The binder covered a largely nonpolar surface of the actinomycete UPF0102 protein EDD28_3362, formed by the C-terminal strand, its neighbor and an adjacent loop. All structures and outcomes came from computational prediction, not laboratory measurement.

Target sequence: MAAKDTLGRRGEDLAVAWAQEQGWSVLARNWRGERGEIDVVARDGDCLVVLEVKTRSSMVLGGPLAAVTPRKLARLRLLTGEWLARADEAGSSEAQGTGGRARGRGGGPSDVRIDVLGILWPDGSEPRLVHVRGAG

Starting 84-residue minibinder: LSELLYIYMLLAEYAPTSPRLFRAALEYLRETLREMGKRMVQRYRPEDGTTFIRVYDEDGRVVQRITITAKGTVNVDILRPRRR

Predicted complex (target, then binder):
Amino acid sequence: MAAKDTLGRRGEDLAVAWAQEQGWSVLARNWRGERGEIDVVARDGDCLVVLEVKTRSSMVLGGPLAAVTPRKLARLRLLTGEWLARADEAGSSEAQGTGGRARGRGGGPSDVRIDVLGILWPDGSEPRLVHVRGAG
Amino acid sequence: LSELLYIYMLLAEYAPTSPRLFRAALEYLRETLREMGKRMVQRYRPEDGTTFIRVYDEDGRVVQRITITAKGTVNVDILRPRRR
Repeated sequence: MAAKDTLGRRGEDLAVAWAQEQGWSVLARNWRGERGEIDVVARDGDCLVVLEVKTRSSMVLGGPLAAVTPRKLARLRLLTGEWLARADEAGSSEAQGTGGRARGRGGGPSDVRIDVLGILWPDGSEPRLVHVRGAG
Repeated sequence: LSELLYIYMLLAEYAPTSPRLFRAALEYLRETLREMGKRMVQRYRPEDGTTFIRVYDEDGRVVQRITITAKGTVNVDILRPRRR
């Protein structure tokens, strides 16, 4: 397994822990839709949060960084709609009424937000976090 | 946002490691925002080394608030424009 795949997995684990520390309820991770994947789906109170996670071990001098482009944000908006549609359907996702979902009576989140969590995590060092709230 | 995210990550890297590069990253942020028609105002809290930034649009509305700790944690609130 490539080292970058391991770093991404560690970053996503940290993102879930971080989201829980913010008081968010994590509803899904690595949720697969028709046109891609959402790294973390959560609720911040009544707000549905789609969280994109970007993890790096270092900043490359003069090199490009993985970015959240307008195209990626548009894709995340489409995936958000897809998640919401599936949440209304029986038998599809963790958001469905498996005993923990109260929205079978017509409820849904009152707001939707796309956030980005950037994680800078050098080998042997504490991670440093960049949280962009409301990116999309 | 891609360009701004890159700069936020530079700020996170340099805040604990290089005051000189941190200041350069702040100037890069200022210039990038200026090209977008936005102004930034920064304030430093010496008690814990935290930098606060407010970003204003051309109408004088706050459109971002940024907090950067000395340890390299960066929080950005992007504020939605109000309906007209």

The binder's first helix lay against target Met59, Leu65 and Val130, while its fourth strand paired with the target backbone from Leu129 to Arg133. Each design was compared with the parent sequence, the best one obtained up to that point.

For the L5I, L10W, K71R design, predicted affinity declined sharply. Helix residues Leu5 and Leu10 had packed against target Val116 and Met59, and loop residue Lys71 had grazed target Arg128. Branching or added bulk may have disturbed the helix's fit, but no reliable complex emerged to show this.

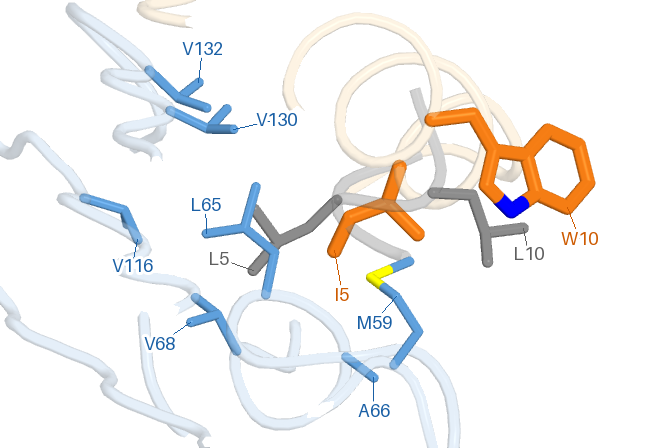
L5I and L10W near target Met59 and Val116, with old side chains gray, new ones orange and target residues blue. Only one of the repeated predictions is pictured each time, with dashes for its possible hydrogen bonds; the text goes by what most predictions agree on, which may be fewer bonds.

Y28R, E47R and T73N together were a large gain for predicted binding, and formed the new parent sequence. Binder positions 28 and 47 made no lasting target contact. On the pairing strand, Thr73 had only brushed target Leu129, whereas Asn73 hydrogen-bonded to its backbone. The backbone of binder Ala12 also gained a bond to target Arg128. These bonds may have helped, though no replacement was isolated.

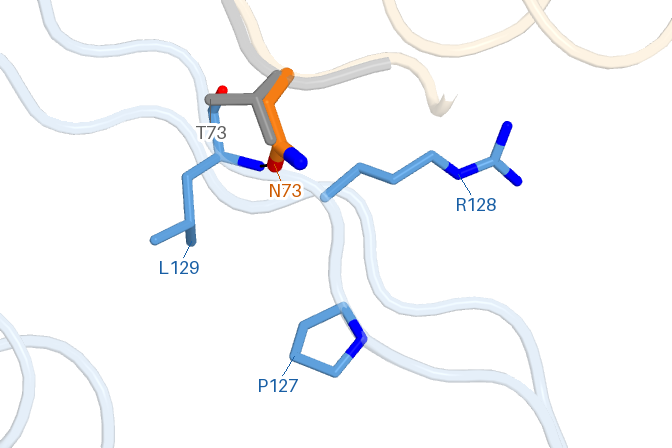
T73N beside target Pro127, Arg128 and Leu129.

Modelled binding strength with A12Q, V74W and N75Y seemed far lower than for the parent sequence. In the helix, Gln12 reached the backbone of target Arg128 and Leu129. Trp74 preserved strand pairing, while Tyr75 exchanged a hydrogen bond to target His131 for packing. Binder Tyr8 lost target Val132, suggesting that the larger side chains unseated the helix.

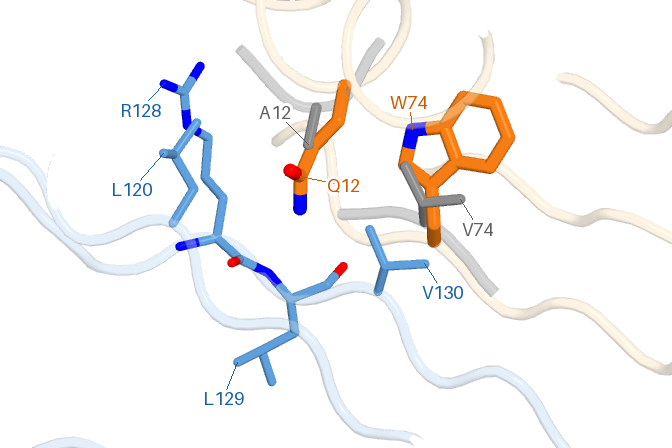
A12Q and V74W near target Arg128, Leu129 and Val130.

With S2G, M9K and I78F, computed affinity fell steeply, and the binder could not be placed with confidence. Ser2 had bonded to the backbone of target Val68, and Ile78 had rested on target Val132 and Gly134. Met9 had sat among target Met59, Leu65, Leu120 and Val130, where burying a lysine charge would probably be costly.

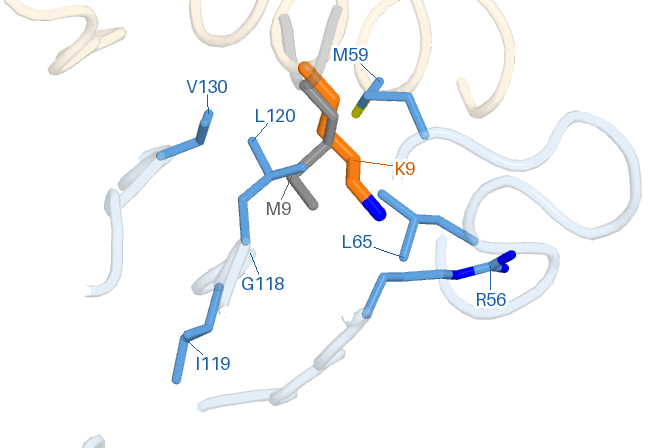
M9K among target Met59, Leu65, Leu120 and Val130.

The L11F, L21K, N75S design was a gain for predicted binding and became the parent sequence. Helix positions 11 and 21 stayed off the target, and strand residue Ser75 only skimmed target His131, to which Asn75 had hydrogen-bonded. The contacts did not explain the improvement.

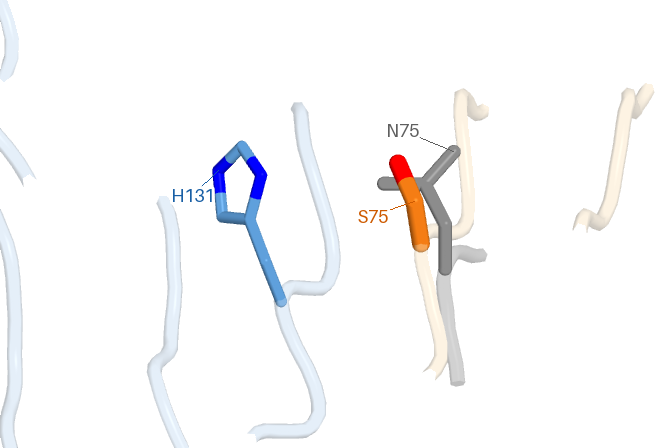
N75S beside target His131.

Expected binding strength with A12Q, V74E and D77E was far below that of the parent sequence. Gln12 lost alanine's backbone bond to target Arg128, and Glu77 lost aspartate's salt bridge to target Arg133. Glu74 kept the strand paired but put a carboxylate against target Val130, a likely mismatch. Several helix contacts also disappeared.

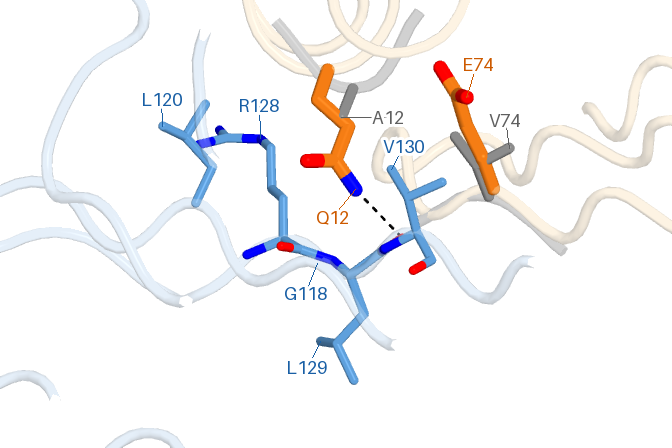
V74E and A12Q near target Arg128 and Val130.

For L10W, P16N and V76N, predicted affinity dropped markedly. Trp10, like leucine, scarcely reached target Met59, and loop residue Asn16 loosened proline's contact with target Arg128. Asn76 retained its backbone bonds but no longer packed on target Val132, suggesting that the strand needed nonpolar packing as well as pairing.

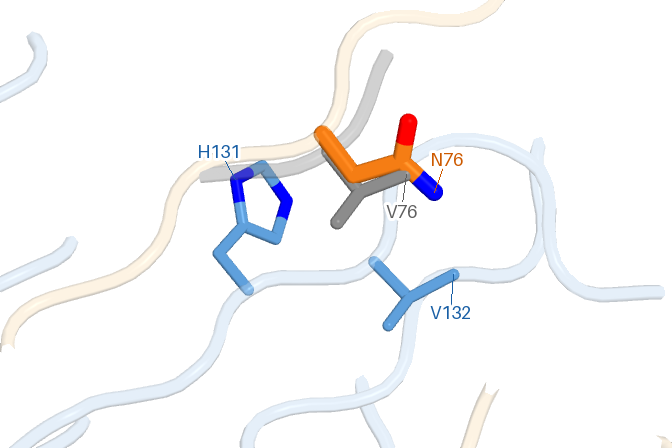
V76N beside target His131 and Val132.

L5M, E13A and G72D were a loss for modelled binding. Met5 kept target Leu65 and Val132 but gave up Val68. In the same helix, Ala13 lacked glutamate's packing on target Leu120 and its salt bridge to target Arg128. Strand residue Asp72 formed its own bridge to that arginine, apparently without making up the difference.

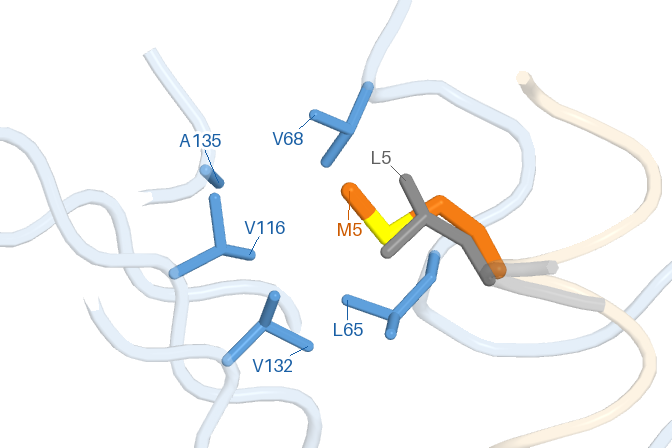
L5M among target Leu65, Val68 and Val132.

Binding with M9F, D77E and I78T was predicted to be much weaker than for the parent sequence. Phe9 left target Pro64 and Leu65 for Gly118 through Leu120, perhaps because a rigid ring could not follow methionine's path. Glu77 again lacked the salt bridge to target Arg133. Thr78 bonded to the backbone of target Gly134 but stopped packing on Val132.

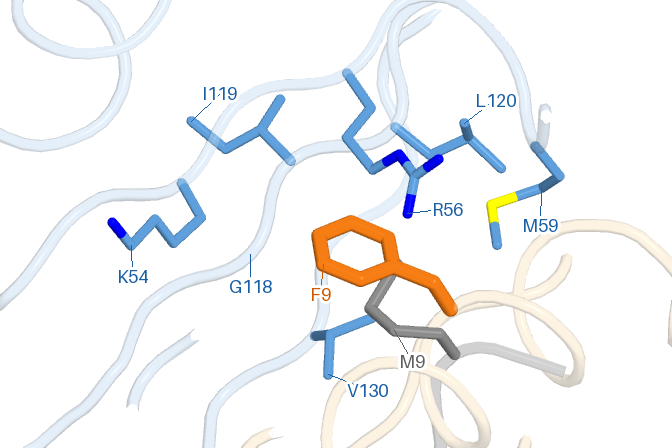
M9F near target Met59, Gly118, Leu120 and Val130.

For the Y8I, A12V, D77W design, computed affinity declined. In the helix, Ile8 lost tyrosine's contact with target Val132, while Val12 added packing on target Leu120, Arg128 and Val130. Trp77 lay against target Arg133 with no charge to pair with it. The added packing apparently failed to offset these losses.

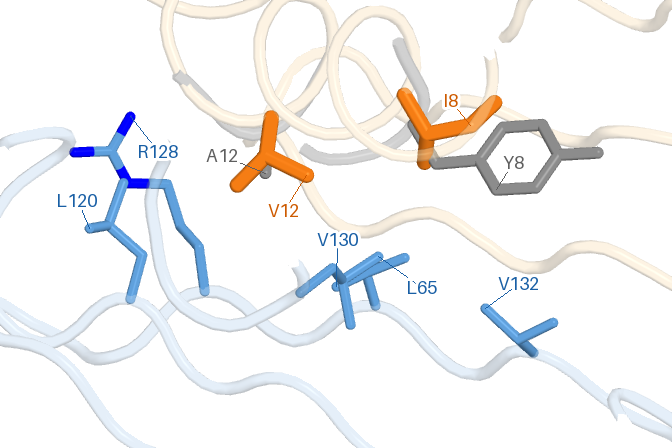
A12V and Y8I near target Leu120, Val130 and Val132.

L5E, Y6H and Y8F amounted to a large loss for predicted binding, and the binder shifted. Glu5 left target Val68 and Val132 and bonded to the backbone of Leu65 and Ala66, consistent with a charge avoiding a nonpolar patch. His6 largely lost tyrosine's hold on target Met59 and Gly62, and Phe8 packed on target Val130 instead of Val132.

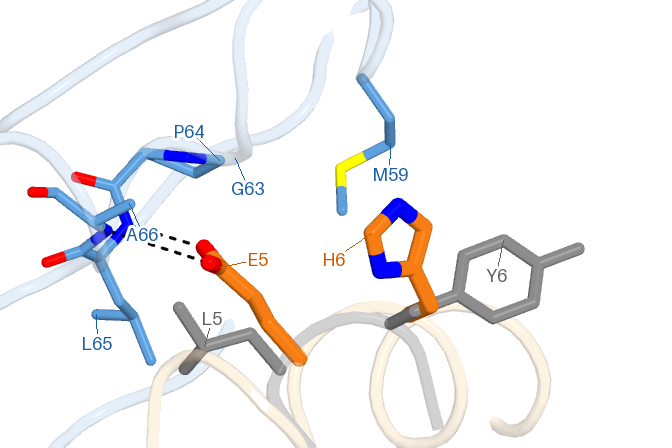
L5E and Y6H near target Met59, Leu65 and Ala66, with the parent binder superimposed on the new design.

Modelled binding strength with Y8F, M9F and A12K seemed far lower than for the parent sequence, and no dependable binding mode was found. The original helix residues had engaged target Val132, the Met59 and Leu65 patch, and Arg128, respectively. Phe9 may have crowded the interface, and Lys12 may have been repelled by the arginine.

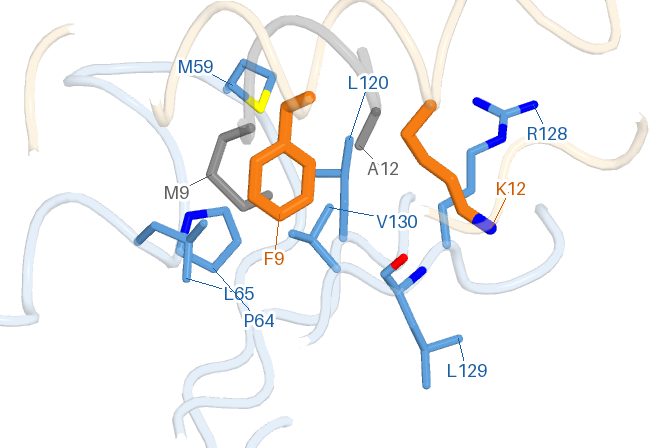
M9F and A12K near target Met59, Leu65 and Arg128.

With Y8F, V76L and D77A, expected affinity decreased. Phe8 lost target Val132, whereas Leu76 kept both its packing there and its strand pairing. Ala77 removed the salt bridge to target Arg133, and binder Ile78 came away from target Gly134. Weaker anchoring at this end of the strand was a plausible cause.

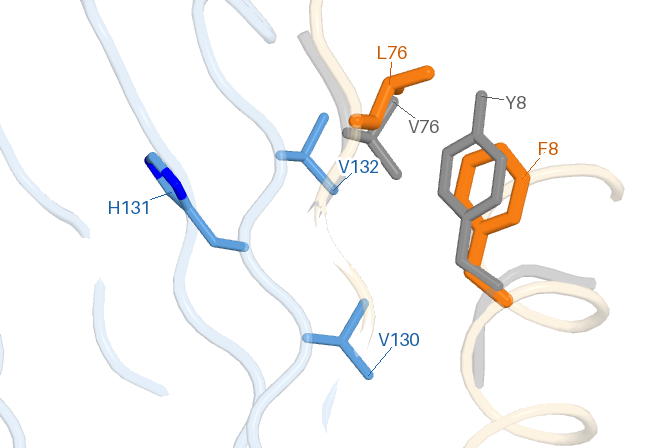
V76L and Y8F beside target Val130 and Val132.

M9P, A12S and I78T were a loss for computed binding. Pro9, a poor helix former, still touched target Met59, Pro64 and Leu65 but no longer reached Val130. Ser12 preserved the backbone bond to target Arg128, while Thr78 traded packing on target Val132 and Gly134 for a hydrogen bond. Reduced nonpolar contact probably contributed.

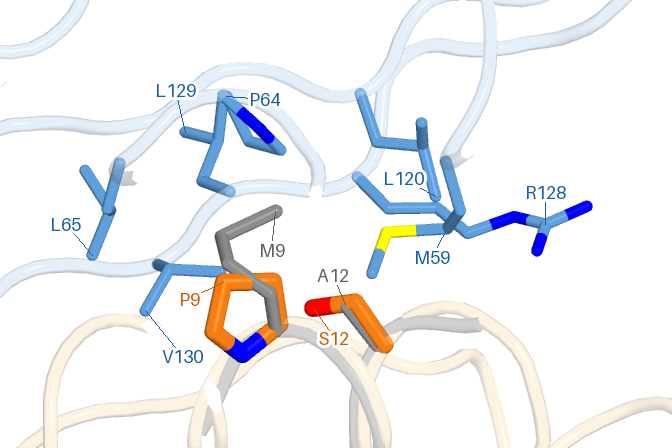
M9P and A12S near target Met59, Leu65, Arg128 and Val130.

Predicted binding strength with Y8L, A12Y and V74W fell far short of the parent sequence. Leu8 lost target Val132, and Trp74 kept valine's contacts. Tyr12 made extensive new contacts around target Gly118, Leu120 and Val130, but binder Tyr6 and Met9 lost target Met59 and Val130. The large rings may have displaced the helix.

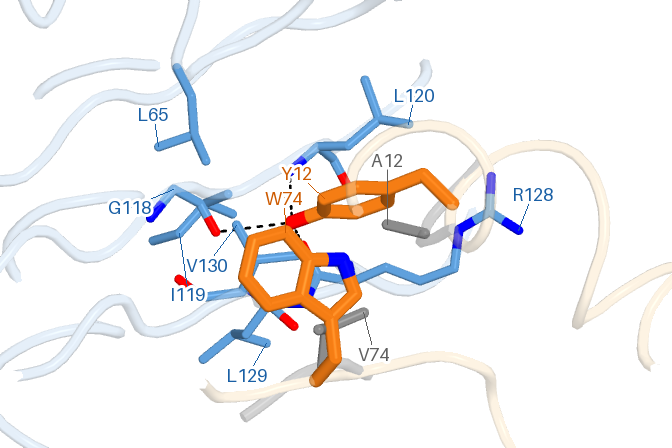
A12Y and V74W near target Gly118, Leu120 and Val130.

For Y6L, P16Q and V76M, modelled affinity declined substantially. Leu6 kept target Gly62 but lost Met59, and Gln16 lost proline's contact with target Arg128. Met76 still paired and packed on target Val132, yet binder Tyr8 and Ile78 lost target Val132 and Gly134, possibly crowded by the longer side chain.

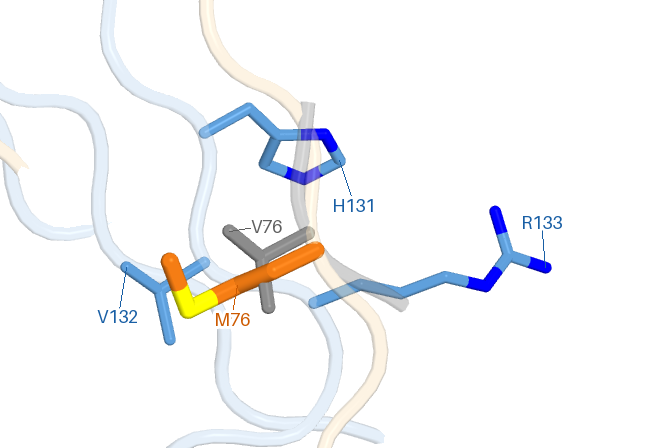
V76M beside target His131, Val132 and Arg133.

Y6N, N73M and V76P were a major loss for predicted binding. Asn6 hardly reached target Met59 and Gly62, and Met73 replaced the hydrogen bond to target Leu129 with packing. Pro76, lacking an amide hydrogen, broke the backbone pairing with target His131, which probably weakened the shared sheet.

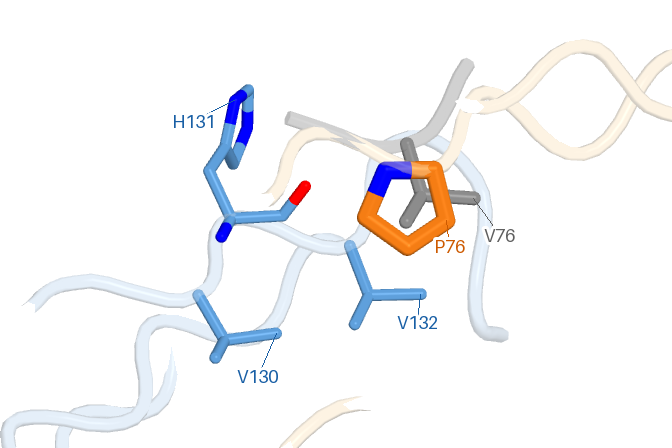
V76P beside target Val130, His131 and Val132.

Expected binding strength with L1F, P16L and K71R seemed level with the parent sequence, which was retained. At the N-terminus, Phe1 packed on target Leu73, which leucine had only grazed. Leu16 lost target Arg128, and Arg71 remained as marginal as lysine. These peripheral changes either mattered little or cancelled out.

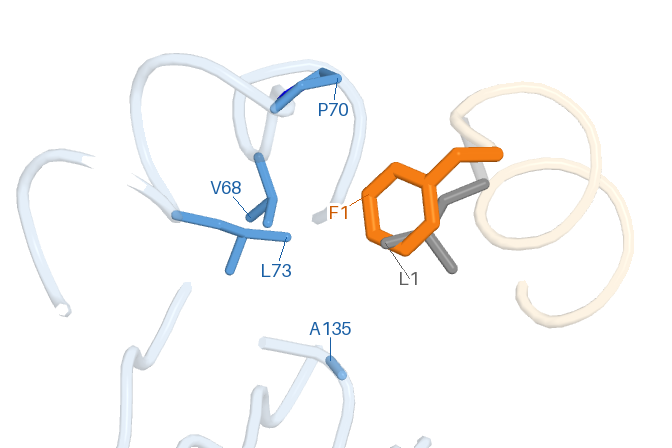
L1F near target Val68, Leu73 and Ala135.

For M36R, R47E and N73I, predicted affinity held steady, and the parent sequence was kept. Binder positions 36 and 47 stayed clear of the target. Ile73 packed on target Leu129 instead of hydrogen-bonding to it, while binder Gly72 gained backbone pairing there. Neither Arg47 nor the Asn73 bond therefore appeared indispensable.

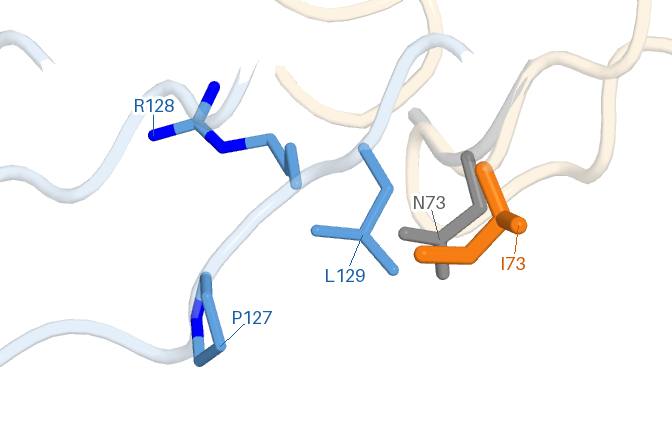
N73I beside target Pro127, Arg128 and Leu129.

The best design overall carried L11F, L21K, Y28R, E47R, T73N and N75S. Its interface was modelled with confidence, and its predicted binding was far stronger than that of the starting binder.

Final sequence: LSELLYIYMLFAEYAPTSPRKFRAALERLRETLREMGKRMVQRYRPRDGTTFIRVYDEDGRVVQRITITAKGNVSVDILRPRRR

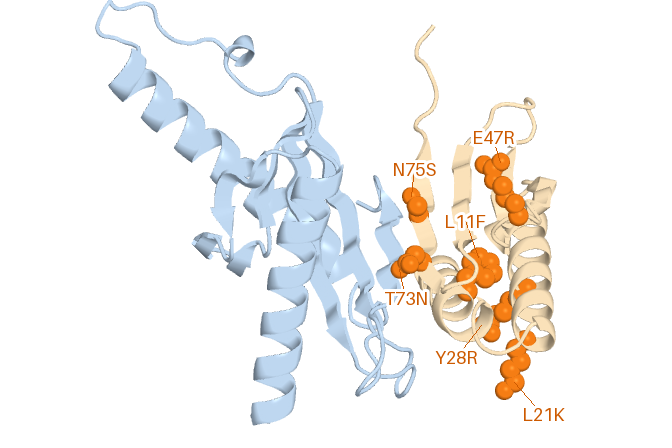
The final complex, with the target pale blue, the binder pale orange and side chains that differ from the start as orange spheres.

Because replacements came in groups, preferences at single positions remained inferences. The predictions favored a binder strand paired with target Leu129 through Arg133, with compact nonpolar Val74, Val76 and Ile78 covering target Val130 and Val132. Binder position 73 accepted asparagine or isoleucine. On the helix, they favored aliphatic Leu5 and flexible Met9 against the patch around target Leu65, tyrosines at 6 and 8 against target Met59 and Val132, and a small residue at 12. Acidic Glu13 and Asp77 complemented target Arg128 and Arg133.

The predictions disfavored designs with charge at binder positions 5, 9 or 74, large rings at 9, 12 or 74, polar residues at 76 or 78, or proline within the helix or paired strand. New contacts generally failed to pay off when they came at the expense of the existing nonpolar packing.